Tuning a minibinder against a bacterial PaaI family thioesterase

How can a small protein cover greasy side chains while also satisfying the charges and backbone groups beside them? That is the problem at this site on a bacterial PaaI family thioesterase, where leucines and methionines lie among polar residues on helices and loops. Here, variants of a 71-residue helical minibinder are compared with the best design so far, called the reference. All structures and effects on binding come from a computer model's assessment of the interface, and none is measured.

Target sequence: MTKNLLDMMRNRSDQTILRTLGIEIEAAEPERVVLSMQVDERHHQYTGLLHGGVSVVLAETAASIGAALNTDLSRYTPVGVEINANHLRSVTGGRVTAEAKPVYKGRQITVWAIEIRDERERLVCISRCTLAFKPGSALAPEA

Starting binder sequence: SNPSMMVVILLQDAYQNGKKDKKAGIALAKEAKAVDKPALISMLKAGVKKSKARGKTERAKYYEMFLKAVQ

A model of the two together, with the target as the first chain:
């Protein structure tokens, strides 16, 4: 039985931070990755707003998936190098959606732009994430 | 679609299920073989080497079992 890649990624996500934060994979394509997340108490900082660091987790996750979709994982492992973010709108609840698109796809590095929007499609966060393709297979269950 | 990502996911599942049921693990490794045999063999060989270097002897034994089953 041959499974759909998106369904396989969703099933694998249950063993990762994606389950912990309730992050869902909506789309995973070489040119576009979309994640969503229902904001609740797990995501709040001390005054009840969506923690900016949680937005960064969402953005880095989207970029990392994008990088993985654009390399041969038997030969290369995408690893995060840098992420930056601007937090533009406060959120206390509702669903947020992160959309990641490649800005640059090189042999050694890739750069992704991520936009996170609320249910009204207003910008909550903009981010850029750089990943490098480290030589070596991505099969590395380290624990 | 990205065959190497499918192989990685199937192999992670093969290890997790194989710890409970070796036949289930081998079946998932054979599923990965049908997706991309060269990537699977390469990943398993690298996985055995990494696991042994890090002292993960149980993991290395499962990857060796899968490698034997799919060659």

At the start, the binder's first helix lies against target Leu5, Met8, Met9, Leu69 and Leu73, while its third and fourth helices reach the loop around target Leu139.

1. What happens with tryptophan in place of Met6 and isoleucine in place of Lys50 in the binder? Predicted binding is far weaker. In the reference, Met6 on the first helix rests against target Leu5 and Met8, and Lys50 on the third hydrogen bonds to the backbone of target Ser137. The variant cannot be placed reliably. Tryptophan may be too bulky, or the hydrogen bond may be missed, but this round cannot separate the two.

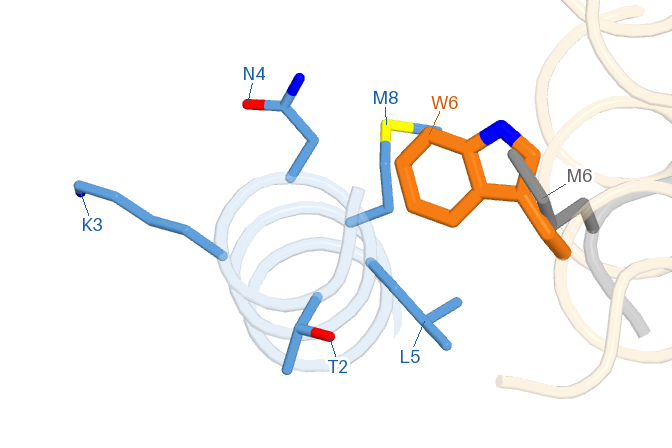
Tryptophan (orange) in place of binder Met6 (gray), with target Thr2, Lys3, Asn4, Leu5 and Met8 in blue. Throughout, dashed lines are the polar contacts of just the one model drawn; the text follows the consensus of the predictions, so the two can differ.

2. How does leucine in place of Ile9 fare? Predicted binding is about the same, so the reference stays. Both side chains reach from the first helix to target Met8 and Met9, as suits their similar size and greasiness. Leucine also meets target Arg12, while binder Arg59 loses touch with target Pro141.

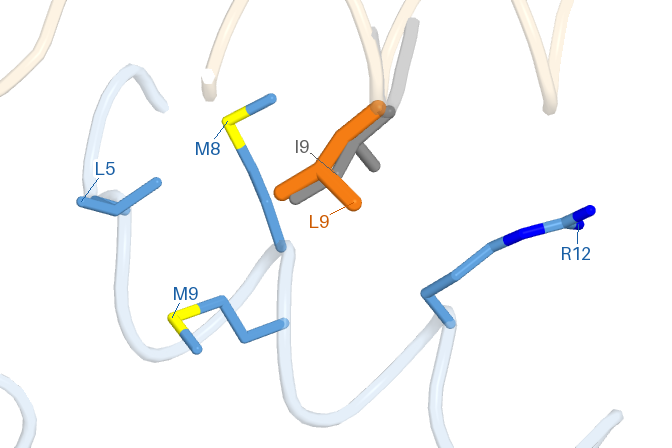
Leucine in place of binder Ile9, with target Leu5, Met8, Met9 and Arg12.

3. What about phenylalanine in place of Leu11? This variant is expected to be a weaker binder. Leu11, on the first helix, lies against target Leu139, and with phenylalanine the model finds no dependable arrangement. A larger, rigid ring may not fit where the two leucines meet.

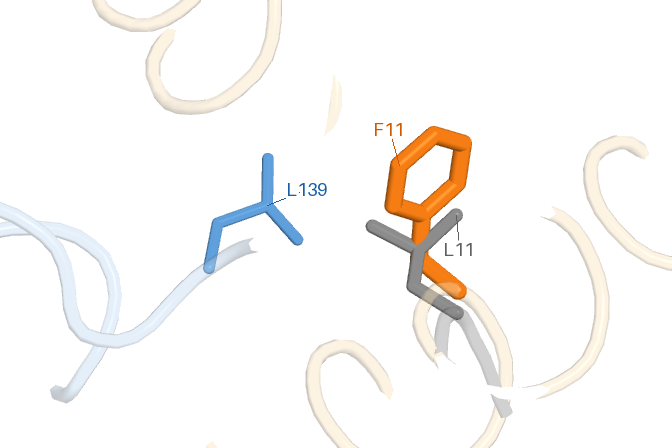
Phenylalanine in place of binder Leu11, with target Leu139.

4. Does leucine in place of Tyr63 make a difference? The predicted effect is neutral, and tyrosine stays. Its ring reaches from the fourth helix to target Leu139, which the shorter leucine only grazes. Binder Gln12 also loses its hydrogen bond to target Arg12, suggesting that neither contact is decisive here.

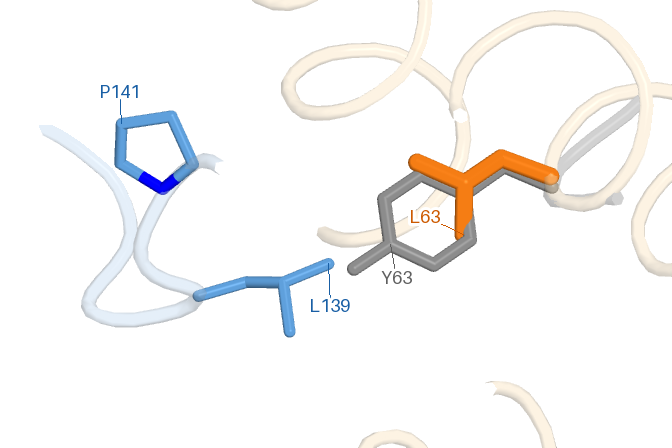
Leucine in place of binder Tyr63, with target Leu139 and Pro141.

5. What does arginine in place of Ser42 do? Predicted binding is stronger, and this variant becomes the reference. Serine, on the third helix, scarcely reaches target Ser74. Arginine hydrogen bonds to it and lies along target Arg75. The contacts allowed by the longer side chain apparently outweigh the cost of bringing two positive charges together.

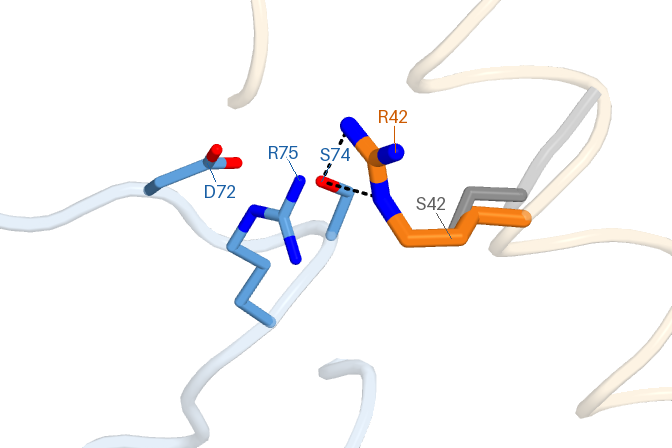
Arginine in place of binder Ser42, with target Asp72, Ser74 and Arg75.

6. What follows from glutamate in place of Met6 and glutamine in place of Glu31? Predicted binding hardly moves, and neither is kept. Glutamate still lies against target Leu5 and Met8, presumably through its carbon stem, though methionine's contact with target Lys3 is gone. On the second helix, Gln31 gives up the salt bridge that Glu31 makes with that lysine, which seems dispensable in this pairing.

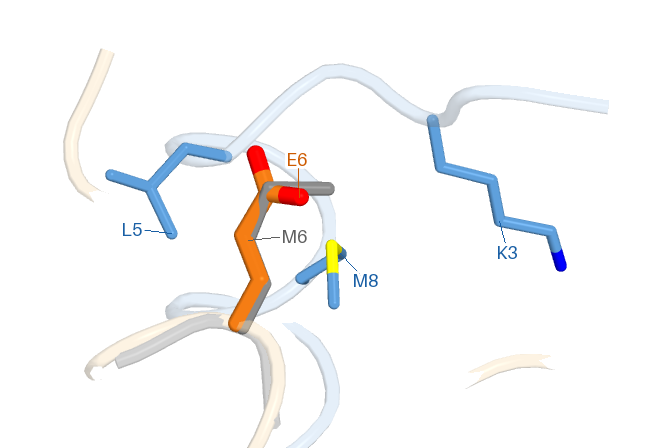
Glutamate in place of binder Met6, with target Lys3, Leu5 and Met8.

7. How do tyrosine in place of Ala46 and alanine in place of Lys56 compare with the reference? The variant is about as likely to bind, by the model, and is set aside. Ala46, on the third helix, just brushes target Ser137, whereas tyrosine covers it and Gly136. Binder loop position 56 only skims target Glu142 with either side chain. The added contact brings no evident net benefit.

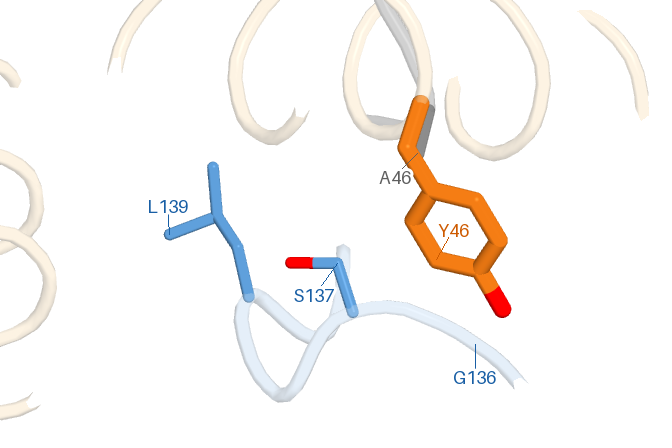
Tyrosine in place of binder Ala46, with target Gly136, Ser137 and Leu139.

8. What comes of glutamine in place of Ser4 and alanine in place of Gln16? The predicted effect is strongly negative. Ser4 tucks against target Asp72 and Leu73 and hydrogen bonds to the latter's backbone, while Gln16, farther along the first helix, has no consistent partner. Crowding at position 4 is a plausible cause, but the substitutions come together and the variant yields no trustworthy structure of the complex.

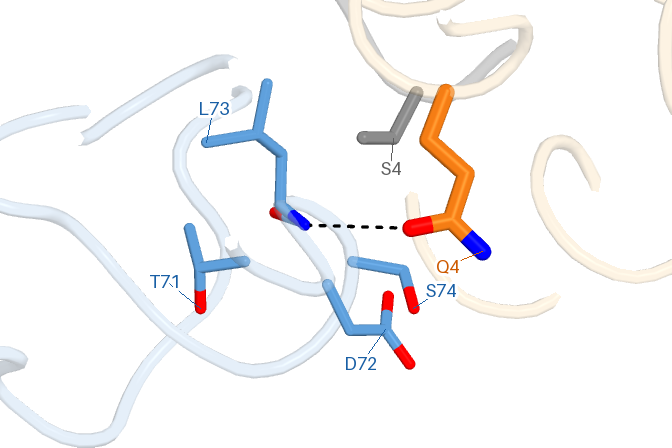
Glutamine in place of binder Ser4, with target Thr71, Asp72, Leu73 and Ser74.

9. And leucine in place of Glu31? The design is much less likely to bind, by the model, and its position on the target becomes uncertain. Leucine cannot form glutamate's salt bridge with target Lys3, but neither does the glutamine tolerated in round 6. The contacts therefore do not explain the drop, although the position may prefer a polar residue.

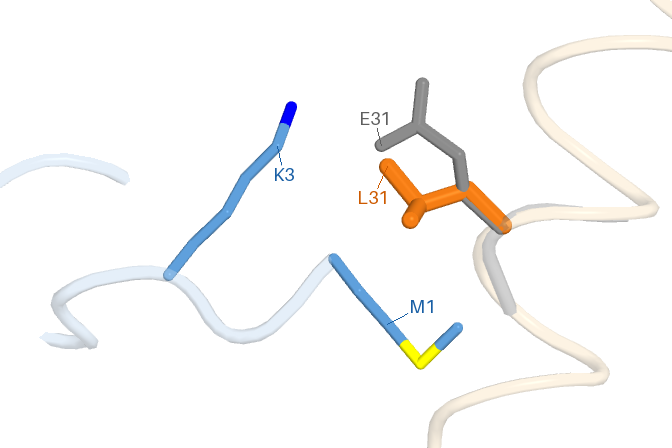
Leucine in place of binder Glu31, with the variant laid onto the earlier design's pose beside target Met1 and Lys3.

10. What is the effect of lysine in place of Ile9? Predicted binding is far weaker, and the model settles on no clear complex. Isoleucine sits against target Met8 and Met9. Lysine would bring a charge to these nonpolar side chains, probably giving up water with little in return.

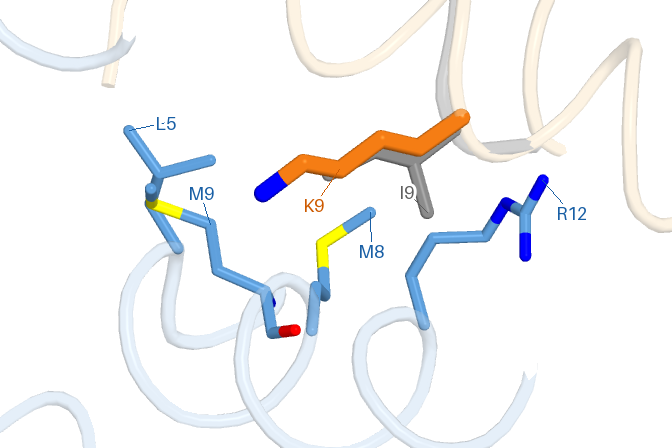
Lysine in place of binder Ile9, with the variant laid onto the earlier design's pose beside target Leu5, Met8, Met9 and Arg12.

11. What about phenylalanine in place of Ile9 with histidine in place of Ala46? Predicted binding is essentially unchanged, so the reference holds. Phenylalanine keeps the contacts with target Met8 and Met9, adds Leu5 and Arg12, and hydrogen bonds to that arginine through its own backbone. Histidine settles against target Gly136 and Ser137. Elsewhere, binder Asn2 gains a hydrogen bond to the backbone of target Ala68 and binder Asp13 pairs with target Arg12, while binder Glu31 loses its salt bridge. A busier interface need not be a more favorable one.

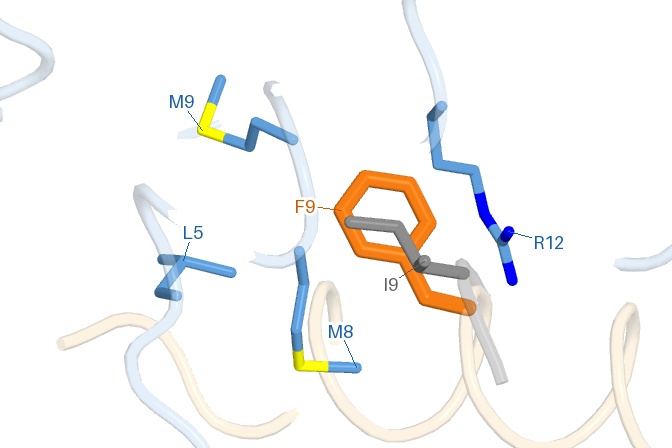
Phenylalanine in place of binder Ile9, with target Leu5, Met8, Met9 and Arg12.

12. How does the design respond to isoleucine in place of Met5? The predicted effect is negligible, and methionine stays. From the first helix, Met5 spans target Leu5, Met9, Ala68, Leu69 and Leu73. The shorter, branched isoleucine reaches only Leu5 and Leu73, which may be enough hydrophobic contact here.

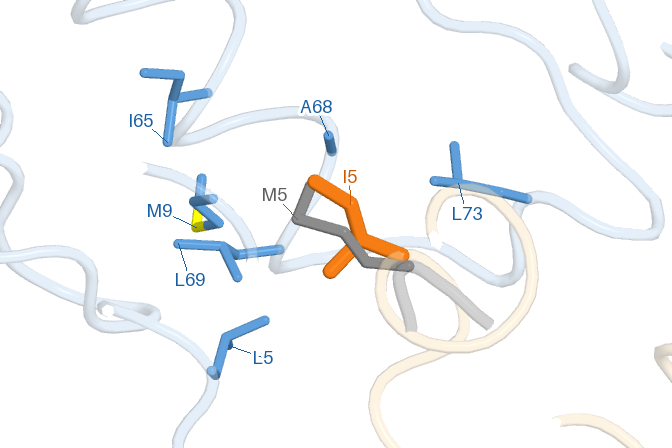
Isoleucine in place of binder Met5, with target Leu5, Met9, Ile65, Ala68, Leu69 and Leu73.

13. What happens with proline in place of Asn2 and aspartate in place of Gln16? The variant is expected to be a much stronger binder and becomes the reference. Asn2 hydrogen bonds to the backbone of target Leu69, whereas proline nestles against target Pro30 and Leu69. Binder Ser1 now makes backbone-to-backbone hydrogen bonds with target Ala68, Leu69 and Thr71, and Asp16 forms a salt bridge with target Arg12 where glutamine had no steady partner. Proline may stiffen the start of the helix while aspartate secures it farther along, but neither can be credited alone.

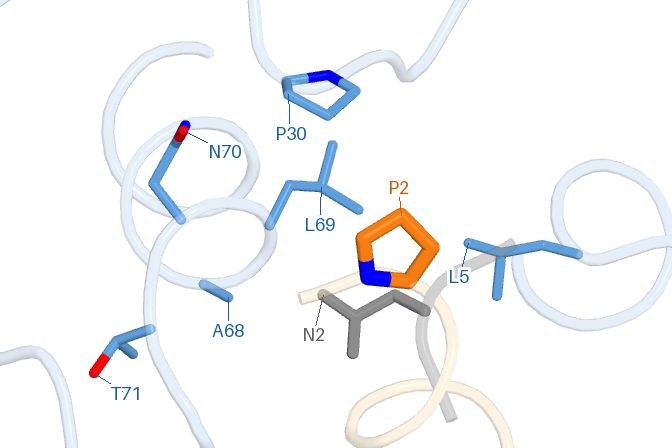
Proline in place of binder Asn2, with target Leu5, Pro30, Ala68, Leu69, Asn70 and Thr71.

14. Does leucine in place of Met6 make a difference? Predicted binding stays level, and the reference is retained. Both residues lie against target Leu5 and Met8, so one medium-sized hydrophobic side chain seems to serve as well as the other.

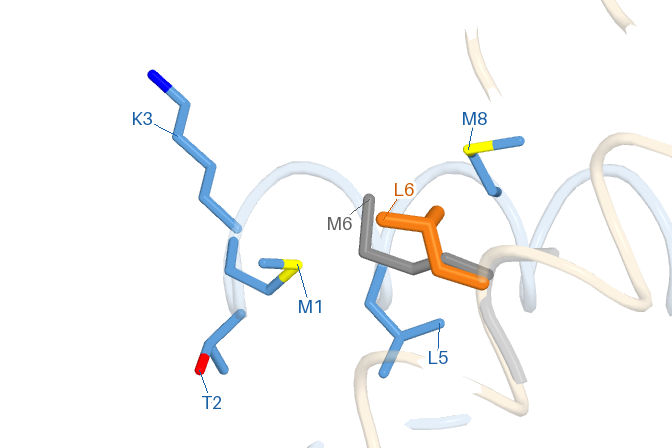
Leucine in place of binder Met6, with target Met1, Thr2, Lys3, Leu5 and Met8.

15. What does glutamate in place of Arg59 do? The predicted effect is positive, and the substitution joins the reference. Arg59, on the fourth helix, touches target Glu142 and forms a salt bridge with it, while glutamate makes no lasting contact with the target. The contacts do not account for this gain.

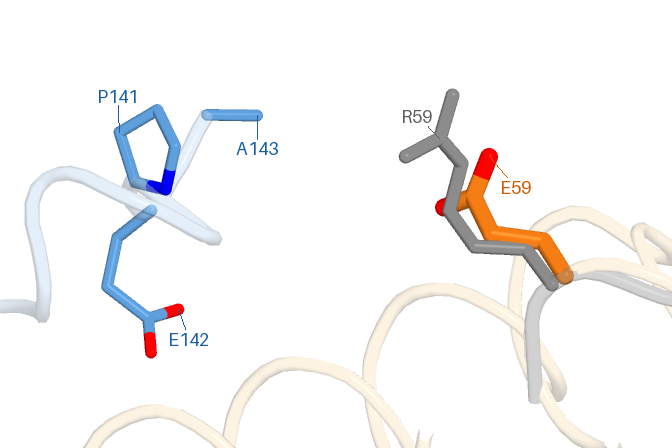
Glutamate in place of binder Arg59, with target Pro141, Glu142 and Ala143.

16. How do tyrosine in place of Ser1 and lysine in place of Glu31 fare? Predicted binding is far weaker, and neither is kept. At the binder's tip, serine's backbone bonds to target Ala68, Leu69 and Thr71 disappear. Tyrosine instead lies against target Thr2, Leu5, Ala28, Glu29 and Pro30, hydrogen bonding to the Ala28 backbone. Lys31 loses glutamate's faint contact with target Met1 and Lys3. Binder Pro2, Met5 and Lys50 part from target Pro30, Met9 and Ala140, respectively, although binder Arg54 gains a hydrogen bond to the Ala140 backbone. A displaced tip may be responsible, but the charge reversal could also contribute.

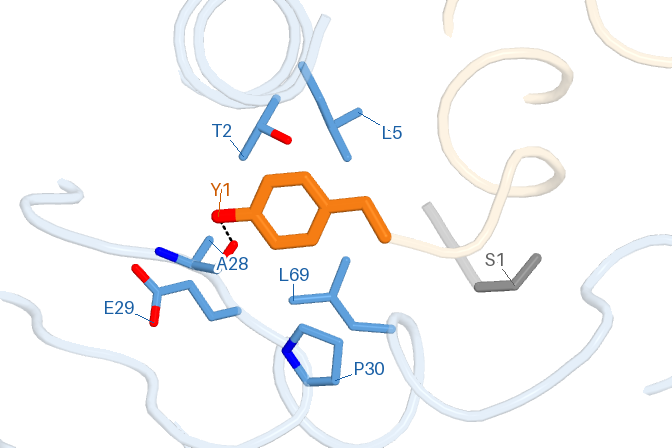
Tyrosine in place of binder Ser1, with the old binder laid onto the new pose beside target Thr2, Leu5, Ala28, Glu29, Pro30 and Leu69.

The best design overall is the reference from round 15. It carries Pro2, Asp16, Arg42 and Glu59, has a confidently modelled interface, and is expected to be a much stronger binder than the start.

Final binder sequence: SPPSMMVVILLQDAYDNGKKDKKAGIALAKEAKAVDKPALIRMLKAGVKKSKARGKTEEAKYYEMFLKAVQ

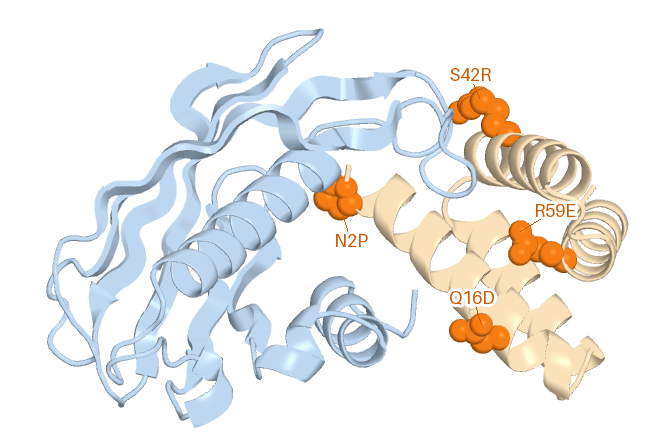
The whole final complex, with the target in pale blue, the binder in pale orange and the side chains that differ from the start as orange spheres.

What, then, does this target want from a binder? The predictions favor a first helix with a nonpolar face, where Met5, Met6, Val8, Ile9 and Leu10 cover target Leu5, Met8, Met9, Leu69 and Leu73. Positions 5 and 9 accept other hydrophobic residues, and position 6 tolerates leucine and, in one pairing, glutamate. Binder Leu11, Met43 and Tyr63 gather around target Leu139.

Around that face, the predictions favor a compact tip of Ser1, Pro2 and Ser4 against the target backbone, acidic residues at binder positions 13 and 16 facing target Arg12, and arginine at 42 reaching target Asp72 and Ser74. They also prefer glutamate to arginine at 59, for no visible reason. They argue against lysine at 9, phenylalanine at 11 and leucine at 31. Larger residues at 1 and 4, tryptophan at 6, alanine at 16, lysine at 31 and isoleucine at 50 deserve caution, though each appears only alongside another substitution.